Student: The target is D-aminoacyl-tRNA deacylase from Streptomyces avermitilis: MRAVVQRVDGASVVVEGENGPETVGEINGEGLCVLVGVTHDDTEEKAAQLARKLWSVRMLADEKSCSDIDAPLLVISQFTLYGDARKGRRPTWNAAAPGDVAEPLVDEVVARLRALGATVATGRFGAQMRVSLTNDGPFTVLIEN

The starting design is an 81-residue minibinder: GSSSSSSFEIIIFLDDDDDIEDLKEYEVDLGDGITIRLVVDADADLEEVVDRLIIVLAVLADVPWDPDFIERLIEAFRKLQ

This is the structural model for those sequences.
């Protein structure tokens, strides 16, 4: 399971709905924007492990974690984190799990974060999402388990 | 002209170890005013690190994605070894 984590000052996600653009998730102020990718061998245990790491990683200002300052997380799925772009001009995503495997595991990361006490906003799985954020740094962390 | 440098700070954790005290920093100059400051575990496999760096850069909005950029990244990183 992979997470690309950006330290942000605000973040939001918009999808195109039937009545125009719709904001489906938003966090305000200092927090983390988390892109999650799922591979075929991922498990609920790996989702729980990732959630604990996201909650405790000290990448916020003054080496604080989300758990230290009760900072919010925006968690959205991103299958392209398992892309393979080295083999040519068109990337392949053979290592990315299909949607019926990925969606429950992304939901598990969110559920485990909320069980730890986190404020978590989400995107819409499988939708064409437009993410807006201010990367506070920029400062980006990849976590893979 | 409108020259400005861009610096990207990227940390890659490939293990469960939260307490990495033996870290190595790399500064990778890709040209066109783009510099990447990469921090990894000192014993990390550099080919795996480069593979992960490519993925991270592909999702960041301000980084150009094309085959020539990927080749420049790989070459620049190997020169640091």
């Amino acid at each position: 399971m992979r997470a690309v984590v950006q330290r942000v000052d605000g973040a939001s996600v918009v999808v195109e709905g039937e009545n125009g653009p719709e904001t489906v998730g938003e966090i305000n102020g200092e927090g983390l924007c988390v892109l999650v990718g799922v591979t075929h061998d991922d498990t609920e245990e790996k989702a729980a492990q990732l959630a604990r790491k996201l909650w405790s990683v000290r990448m916020l200002a003054d080496e604080k974690s989300c758990s230290d300052i009760d900072a919010p997380l925006l968690v959205i799925s991103q299958f392209t984190l398992y892309g393979d772009a080295r083999k040519g001009r068109r990337p392949t995503w053979n290592a990315a799990a299909p949607g019926d495997v990925a969606e429950p595991l992304v939901d598990e990361v969110v559920a485990r974060l909320r069980a730890l006490g986190a404020t978590v906003a989400t995107g819409r799985f499988g939708a064409q999402m437009r993410v807006s954020l201010t990367n506070d740094g920029p400062f980006t962390v990849l976590i893979e388990n | 002209g409108s020259s400005s440098s861009s610096s990207f700070e990227i940390i890659i954790f490939l293990d469960d170890d939260d307490d990495i005290e033996d870290l190595k920093e790399y500064e990778v100059d890709l040209g066109d005013g783009i510099t990447i400051r990469l921090v990894v575990d000192a014993d990390a496999d550099l080919e795996e690190v480069v593979d992960r760096l490519i993925i991270v850069l592909a999702v960041l909005a301000d980084v150009p994605w094309d085959p020539d950029f990927i080749e420049r990244l790989i070459e620049a990183f190997r020169k640091l070894q």

How does it sit?

Tutor: Every structure and binding change here is a computational prediction, with nothing measured. The binder's first strand pairs with a target strand: Glu9, Ile11 and Phe13 make backbone hydrogen bonds to target Thr140, Leu142 and Glu144, with side chains resting on target Phe139, Val141 and Ile143. Binder Ile12 lies against target Leu142.

The binder's first helix lays Ile55, Val56 and Val59 over target Val4, Leu35, Leu81 and Leu142. Binder Asp18, Asp51 and Arg52 form salt bridges with target Lys53, Arg86 and Glu144, respectively.

Student: Does the I11W+I12E+R52D mutant enhance predicted binding?

Tutor: No, it reduces it greatly. No reliable pose emerges, so the new contacts are unknown. Plausibly, Glu12 puts charge against the target's greasy Leu142, Asp52 repels target Glu144, and Trp11 crowds the strand pairing. The starting design remains the incumbent, the best so far.

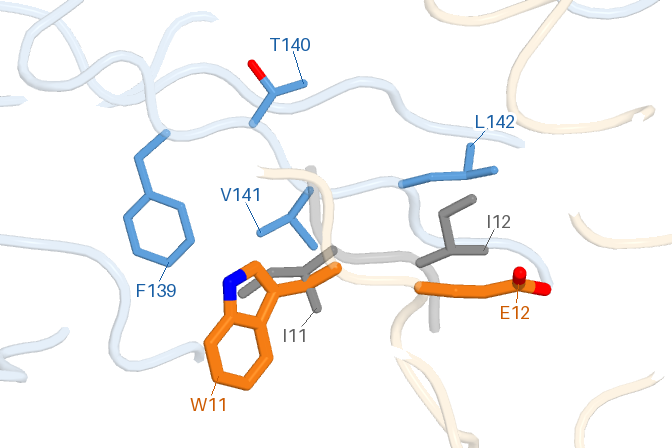
I11W and I12E by target Phe139, Thr140, Val141 and Leu142, with old side chains gray, new ones orange and target residues blue. Here and below, any dashes link polar atoms that lie close in one sampled model; some don't hold up in repeat predictions, and the text doesn't count them.

Student: Sort I12L+R52V: stronger binder, weaker binder, or no change.

Tutor: A much weaker binder, as modelled, again without a trustworthy pose. Leucine keeps position 12 hydrophobic, whereas valine cannot reproduce binder Arg52's salt bridge to target Glu144. That makes R52V the likelier cause, though the shape of residue 12 could matter too.

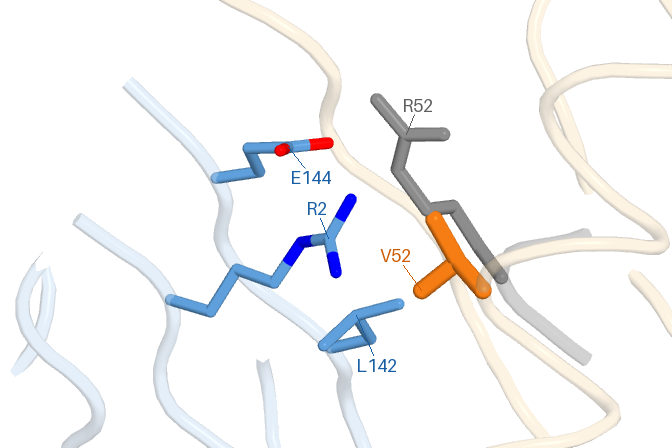
R52V with target Arg2, Leu142 and Glu144.

Student: Any binding benefit from E9F+V28L?

Tutor: Yes, a predicted benefit, and this becomes the incumbent. Binder Phe9 keeps the backbone bond to target Thr140 and rests on target Phe139, perhaps a better partner for a ring than for glutamate. Leu28, in the binder's second strand, makes no lasting target contact. Binder Asp15 also gains a backbone hydrogen bond with target Lys53, and binder Glu47 a salt bridge to target Arg86. Neither change can take sole credit.

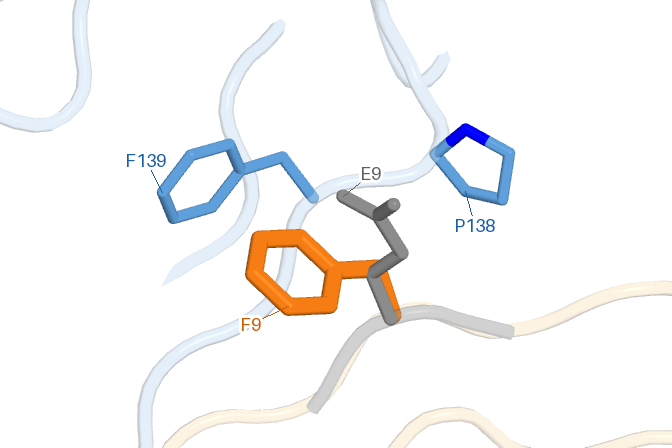
E9F with target Pro138 and Phe139.

Student: Is I11V+D18H expected to bind worse?

Tutor: No, about equally, so the incumbent stays. Binder Val11 keeps the backbone bonds and touches target Val141, but no longer reaches Phe139. In the binder's loop, Asp18 only grazes target Lys53 in the incumbent, and His18 has no stable contact. Both losses seem affordable.

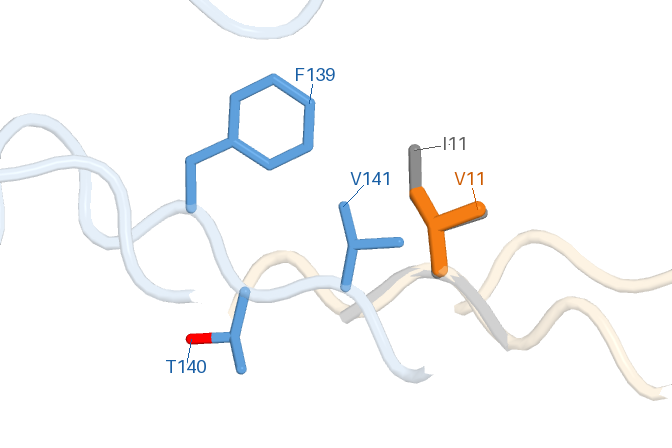
I11V with target Phe139, Thr140 and Val141.

Student: Does F9Q+I11L+D51N improve binding in the model?

Tutor: No, it reduces it. Binder Gln9 and Leu11 keep their predecessors' strand contacts. Neutral Asn51 still touches target Arg86 but cannot form the salt bridge, and binder Glu47's bridge goes too. Losing that charge pairing may be the cost, although binder Phe13 also slips off target Ile143.

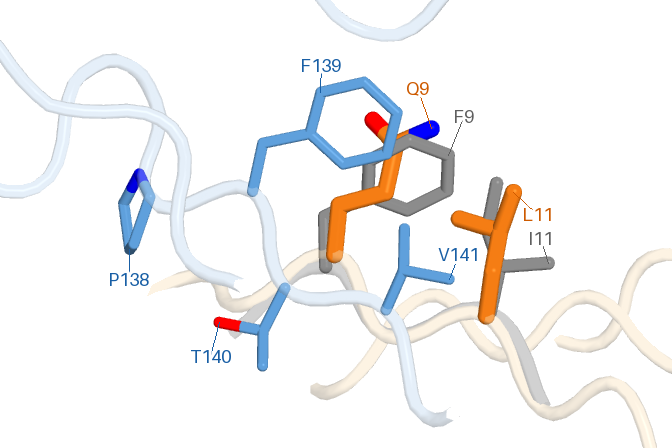
I11L and F9Q with target Pro138, Phe139, Thr140 and Val141.

Student: Where does L14R+E47W fall: stronger, weaker or unchanged?

Tutor: Weaker, by prediction. Binder Leu14, just past the strand, brushes target Leu142 and Glu144; Arg14 only brushes Glu144, forming no salt bridge. Binder Trp47 gives up the bridge to target Arg86 and finds no replacement. A charge pair is apparently traded for unused bulk.

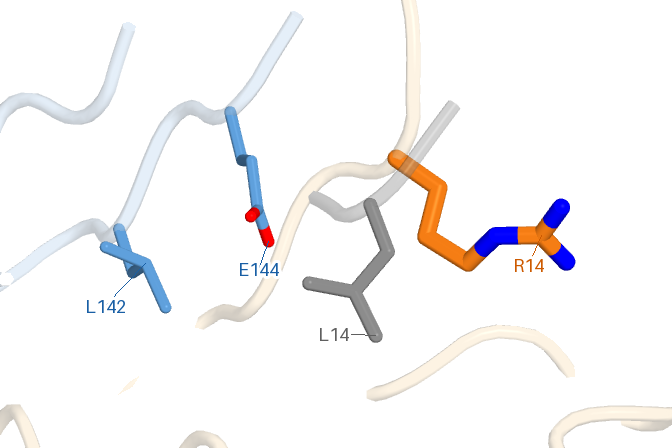
L14R with target Leu142 and Glu144.

Student: Does L14E+E47F bring any benefit?

Tutor: None. It's a predicted liability. Binder Glu14 hardly meets target Glu144, and Phe47 loses the bridge to target Arg86. Opposite charges at 14 fare alike, which points toward what these mutants share: losing Leu14, Glu47 and the hydrogen bond between binder Asp15 and target Lys53.

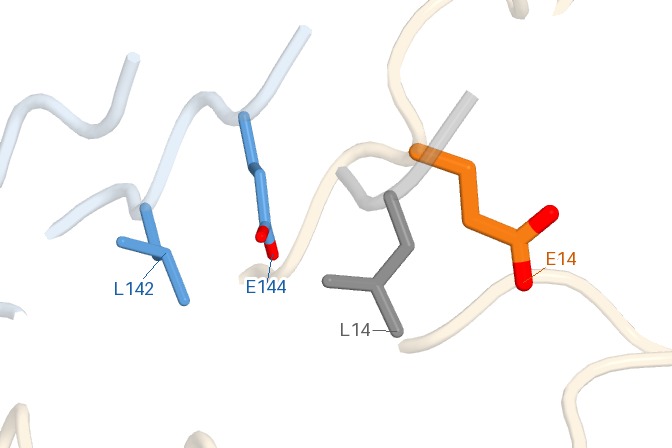
L14E with target Leu142 and Glu144.

Student: Is D51P+R52M going to bind worse?

Tutor: Yes, far worse in the model. Binder Pro51 leaves target Arg86, and proline can disrupt a helix because it lacks a backbone amide hydrogen. Binder Met52 still lies against target Arg2 and Leu142 but cannot pair with Glu144's charge. With binder Glu47's bridge also gone, the helix loses its electrostatic anchors, a plausible explanation.

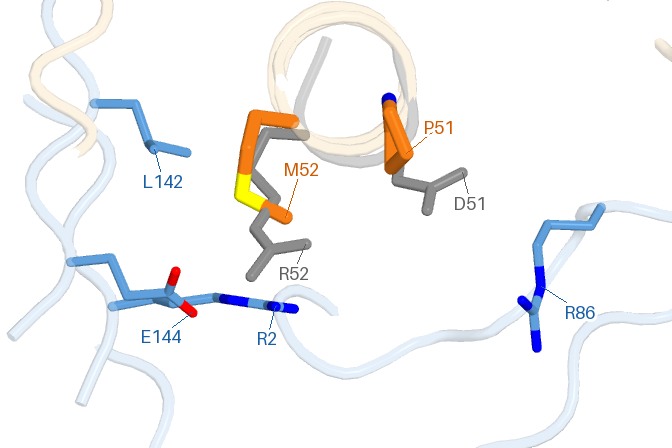
R52M and D51P with target Arg2, Arg86, Leu142 and Glu144.

Student: Does D15N+D16Y+V56W enhance computed binding?

Tutor: No, it reduces it sharply. Binder Asn15 swaps a hydrogen bond with target Lys53 for a backbone bond to Glu144, and binder Tyr16 settles against target Lys53 and Asn145, which Asp16 only skims. Binder Trp56 spreads beyond target Leu142 onto Arg2, Ile143 and Glu144. But the pose shifts, pulling binder Arg52 off target Leu142 and binder Ile55 off target Leu81. Tryptophan may be too big for valine's place.

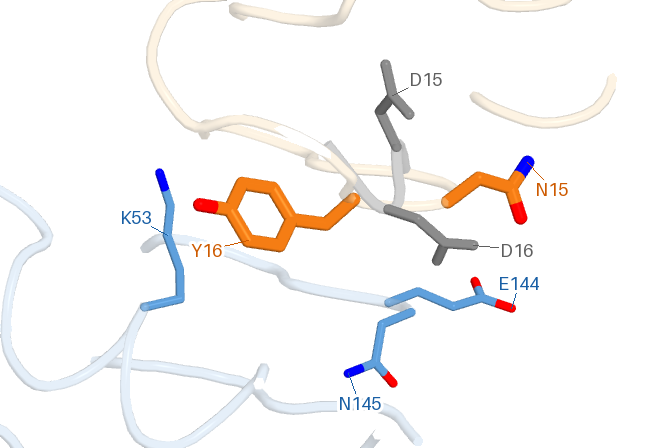
D16Y and D15N with target Lys53, Glu144 and Asn145.

Student: Stronger, weaker or no change for L14A+W65Y?

Tutor: A weaker binder is predicted. Binder Ala14 loses the light touch on target Leu142. In a later binder loop, Tyr65 keeps tryptophan's contacts with target Ala85 and Pro91 but misses Gly83. Binder Val59 also leaves target Leu35. The smaller side chains may loosen the packing, though their effects can't be separated.

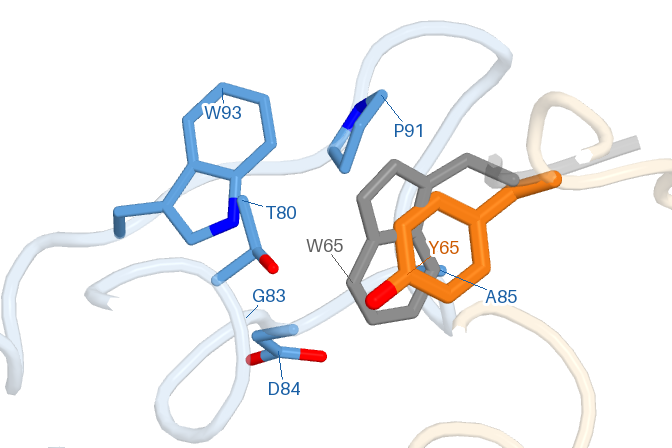
W65Y with target Thr80, Gly83, Asp84, Ala85, Pro91 and Trp93.

Student: Any benefit from F9R+E21D+I70L?

Tutor: Yes, a computed benefit, making this the incumbent. Binder Arg9 still lies on target Phe139, as arginine's long, flat-tipped side chain can, and adds a backbone bond to Pro138, which binder Phe8 now packs against. Binder Asp21, in a loop, has no persistent target contact, and Leu70, in the second helix, loses isoleucine's contact with target Ala85. The longer strand pairing may explain the gain, but no change is tested alone.

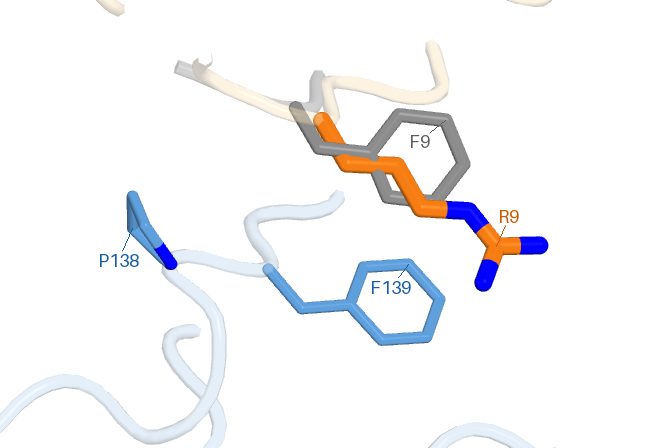
F9R with target Pro138 and Phe139.

Student: Would F8A+L14R be expected to bind worse?

Tutor: Yes, much worse. Binder Ala8 scarcely reaches target Pro138, where the phenylalanine ring sits, and Arg14 loosens Leu14's contact with target Glu144. Binder Phe13 also loses target Ile143. The paired strand seems to slacken at both ends.

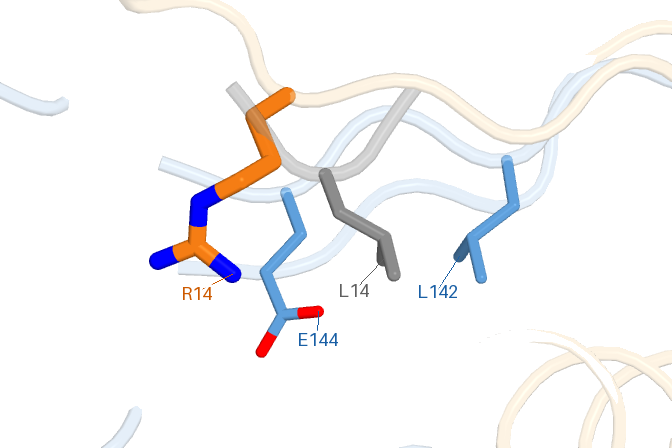
L14R with target Leu142 and Glu144.

Student: Does D16P+K79A enhance binding?

Tutor: Yes, it is predicted to, and it takes over as incumbent. Binder Asp16 only grazes target Gln49, whereas Pro16 nestles among target Gln49, Lys53, Ile143, Glu144 and Asn145, with a backbone hydrogen bond to Lys53. Proline's rigid ring may hold the loop in a fitting shape. Position 79, in the binder's second helix, stays clear of the target, so D16P is the likelier contributor.

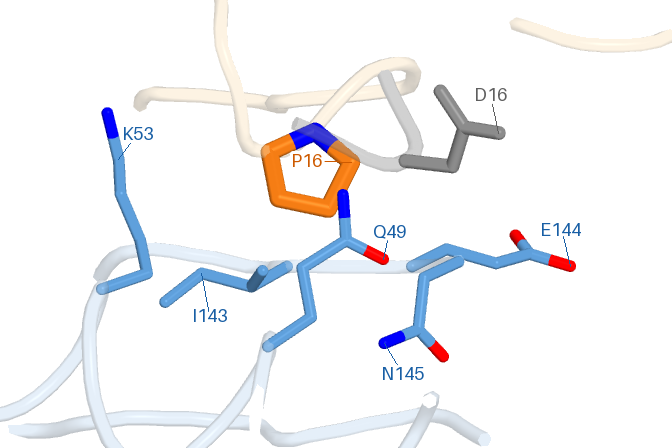
D16P with target Gln49, Lys53, Ile143, Glu144 and Asn145, the old binder laid onto the new pose.

Student: Which bin for I10A+R52L: stronger, weaker or no change?

Tutor: Much weaker, the model says. Binder position 10 hardly touches target Thr140 either way, though alanine might weaken the binder's own core. Binder Leu52 contacts target Arg2 and Leu142 but loses the Glu144 salt bridge, and binder Glu48 now sits near that like charge. Hydrophobic packing seems a poor substitute for arginine here.

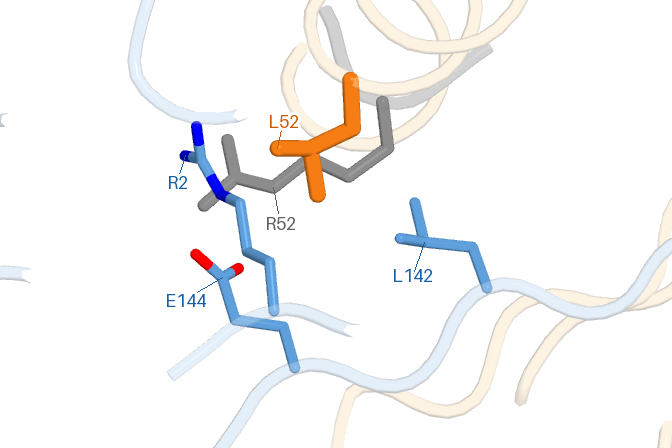
R52L with target Arg2, Leu142 and Glu144.

Student: Any binding benefit from F8M+R9I+I12E?

Tutor: None. It's a large predicted liability. The binder strand slips by a residue: Met8 takes Arg9's backbone bonds to target Pro138 and Thr140, Ile9 is left nearly free, and Ile10 takes over contacts from Ile11. Binder Glu12 trades packing on target Leu142 for backbone bonds and a salt bridge to target Lys53. That bridge evidently doesn't make up for the rearrangement.

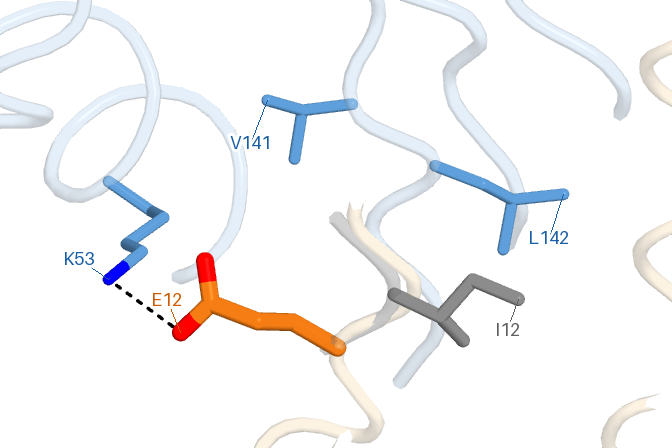
I12E with target Lys53, Val141 and Leu142.

Student: Is I11M+D51E+W65L going to bind worse?

Tutor: No, about equally by prediction, so it isn't carried forward. Binder Met11 keeps the backbone bonds and the packing on target Phe139 and Val141. Binder Glu51 preserves the bridge to target Arg86, though binder Glu47's is lost. Trp65 has no regular target contact in this incumbent, and neither does Leu65. The main chemistry survives, which may be why little changes.

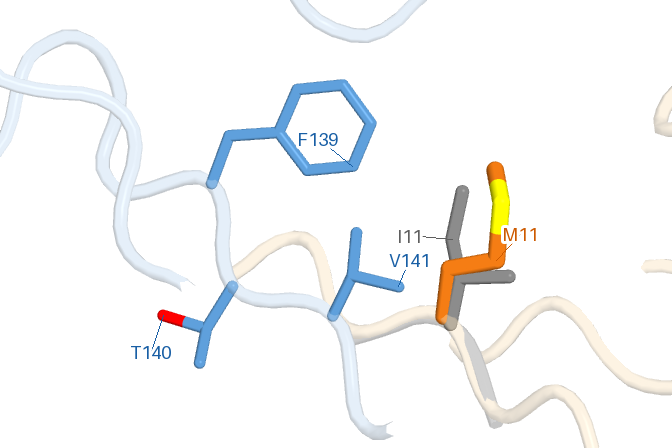
I11M with target Phe139, Thr140 and Val141.

Student: Which design is best overall?

Tutor: The one carrying E9R+D16P+E21D+V28L+I70L+K79A: GSSSSSSFRIIIFLDPDDDIDDLKEYELDLGDGITIRLVVDADADLEEVVDRLIIVLAVLADVPWDPDFLERLIEAFRALQ

It is predicted to bind far better than the start, with a confidently modelled interface in which binder Asp21 also pairs with target Arg58.

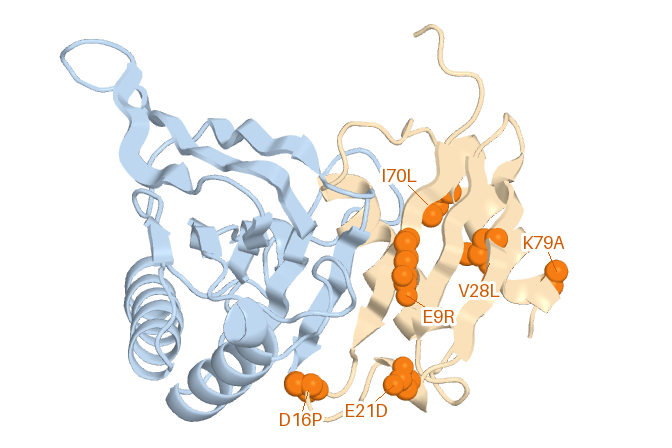
The final complex, with the target pale blue, the binder pale orange and side chains that differ from the start as orange spheres.

Student: So what does this target want from a binder?

Tutor: The predictions favor a strand paired in register with target Pro138 through Glu144. On the binder, that means Phe8 against target Pro138, arginine or phenylalanine at 9 over target Phe139, a medium hydrophobic residue at 11, and Ile12 and Phe13 on target Leu142 and Ile143. Leu14 and Pro16 follow, the proline tucked beside target Lys53.

On the binder helix, they favor modest hydrophobic side chains at 55, 56 and 59, acids at 51 and perhaps 47 facing target Arg86, and Arg52 facing target Glu144.

They disfavor replacing Arg52 or Leu14, putting charge at 12, shrinking Phe8, and placing tryptophan at 56 or proline at 51. Every mutant combines changes, so each of these preferences is an inference.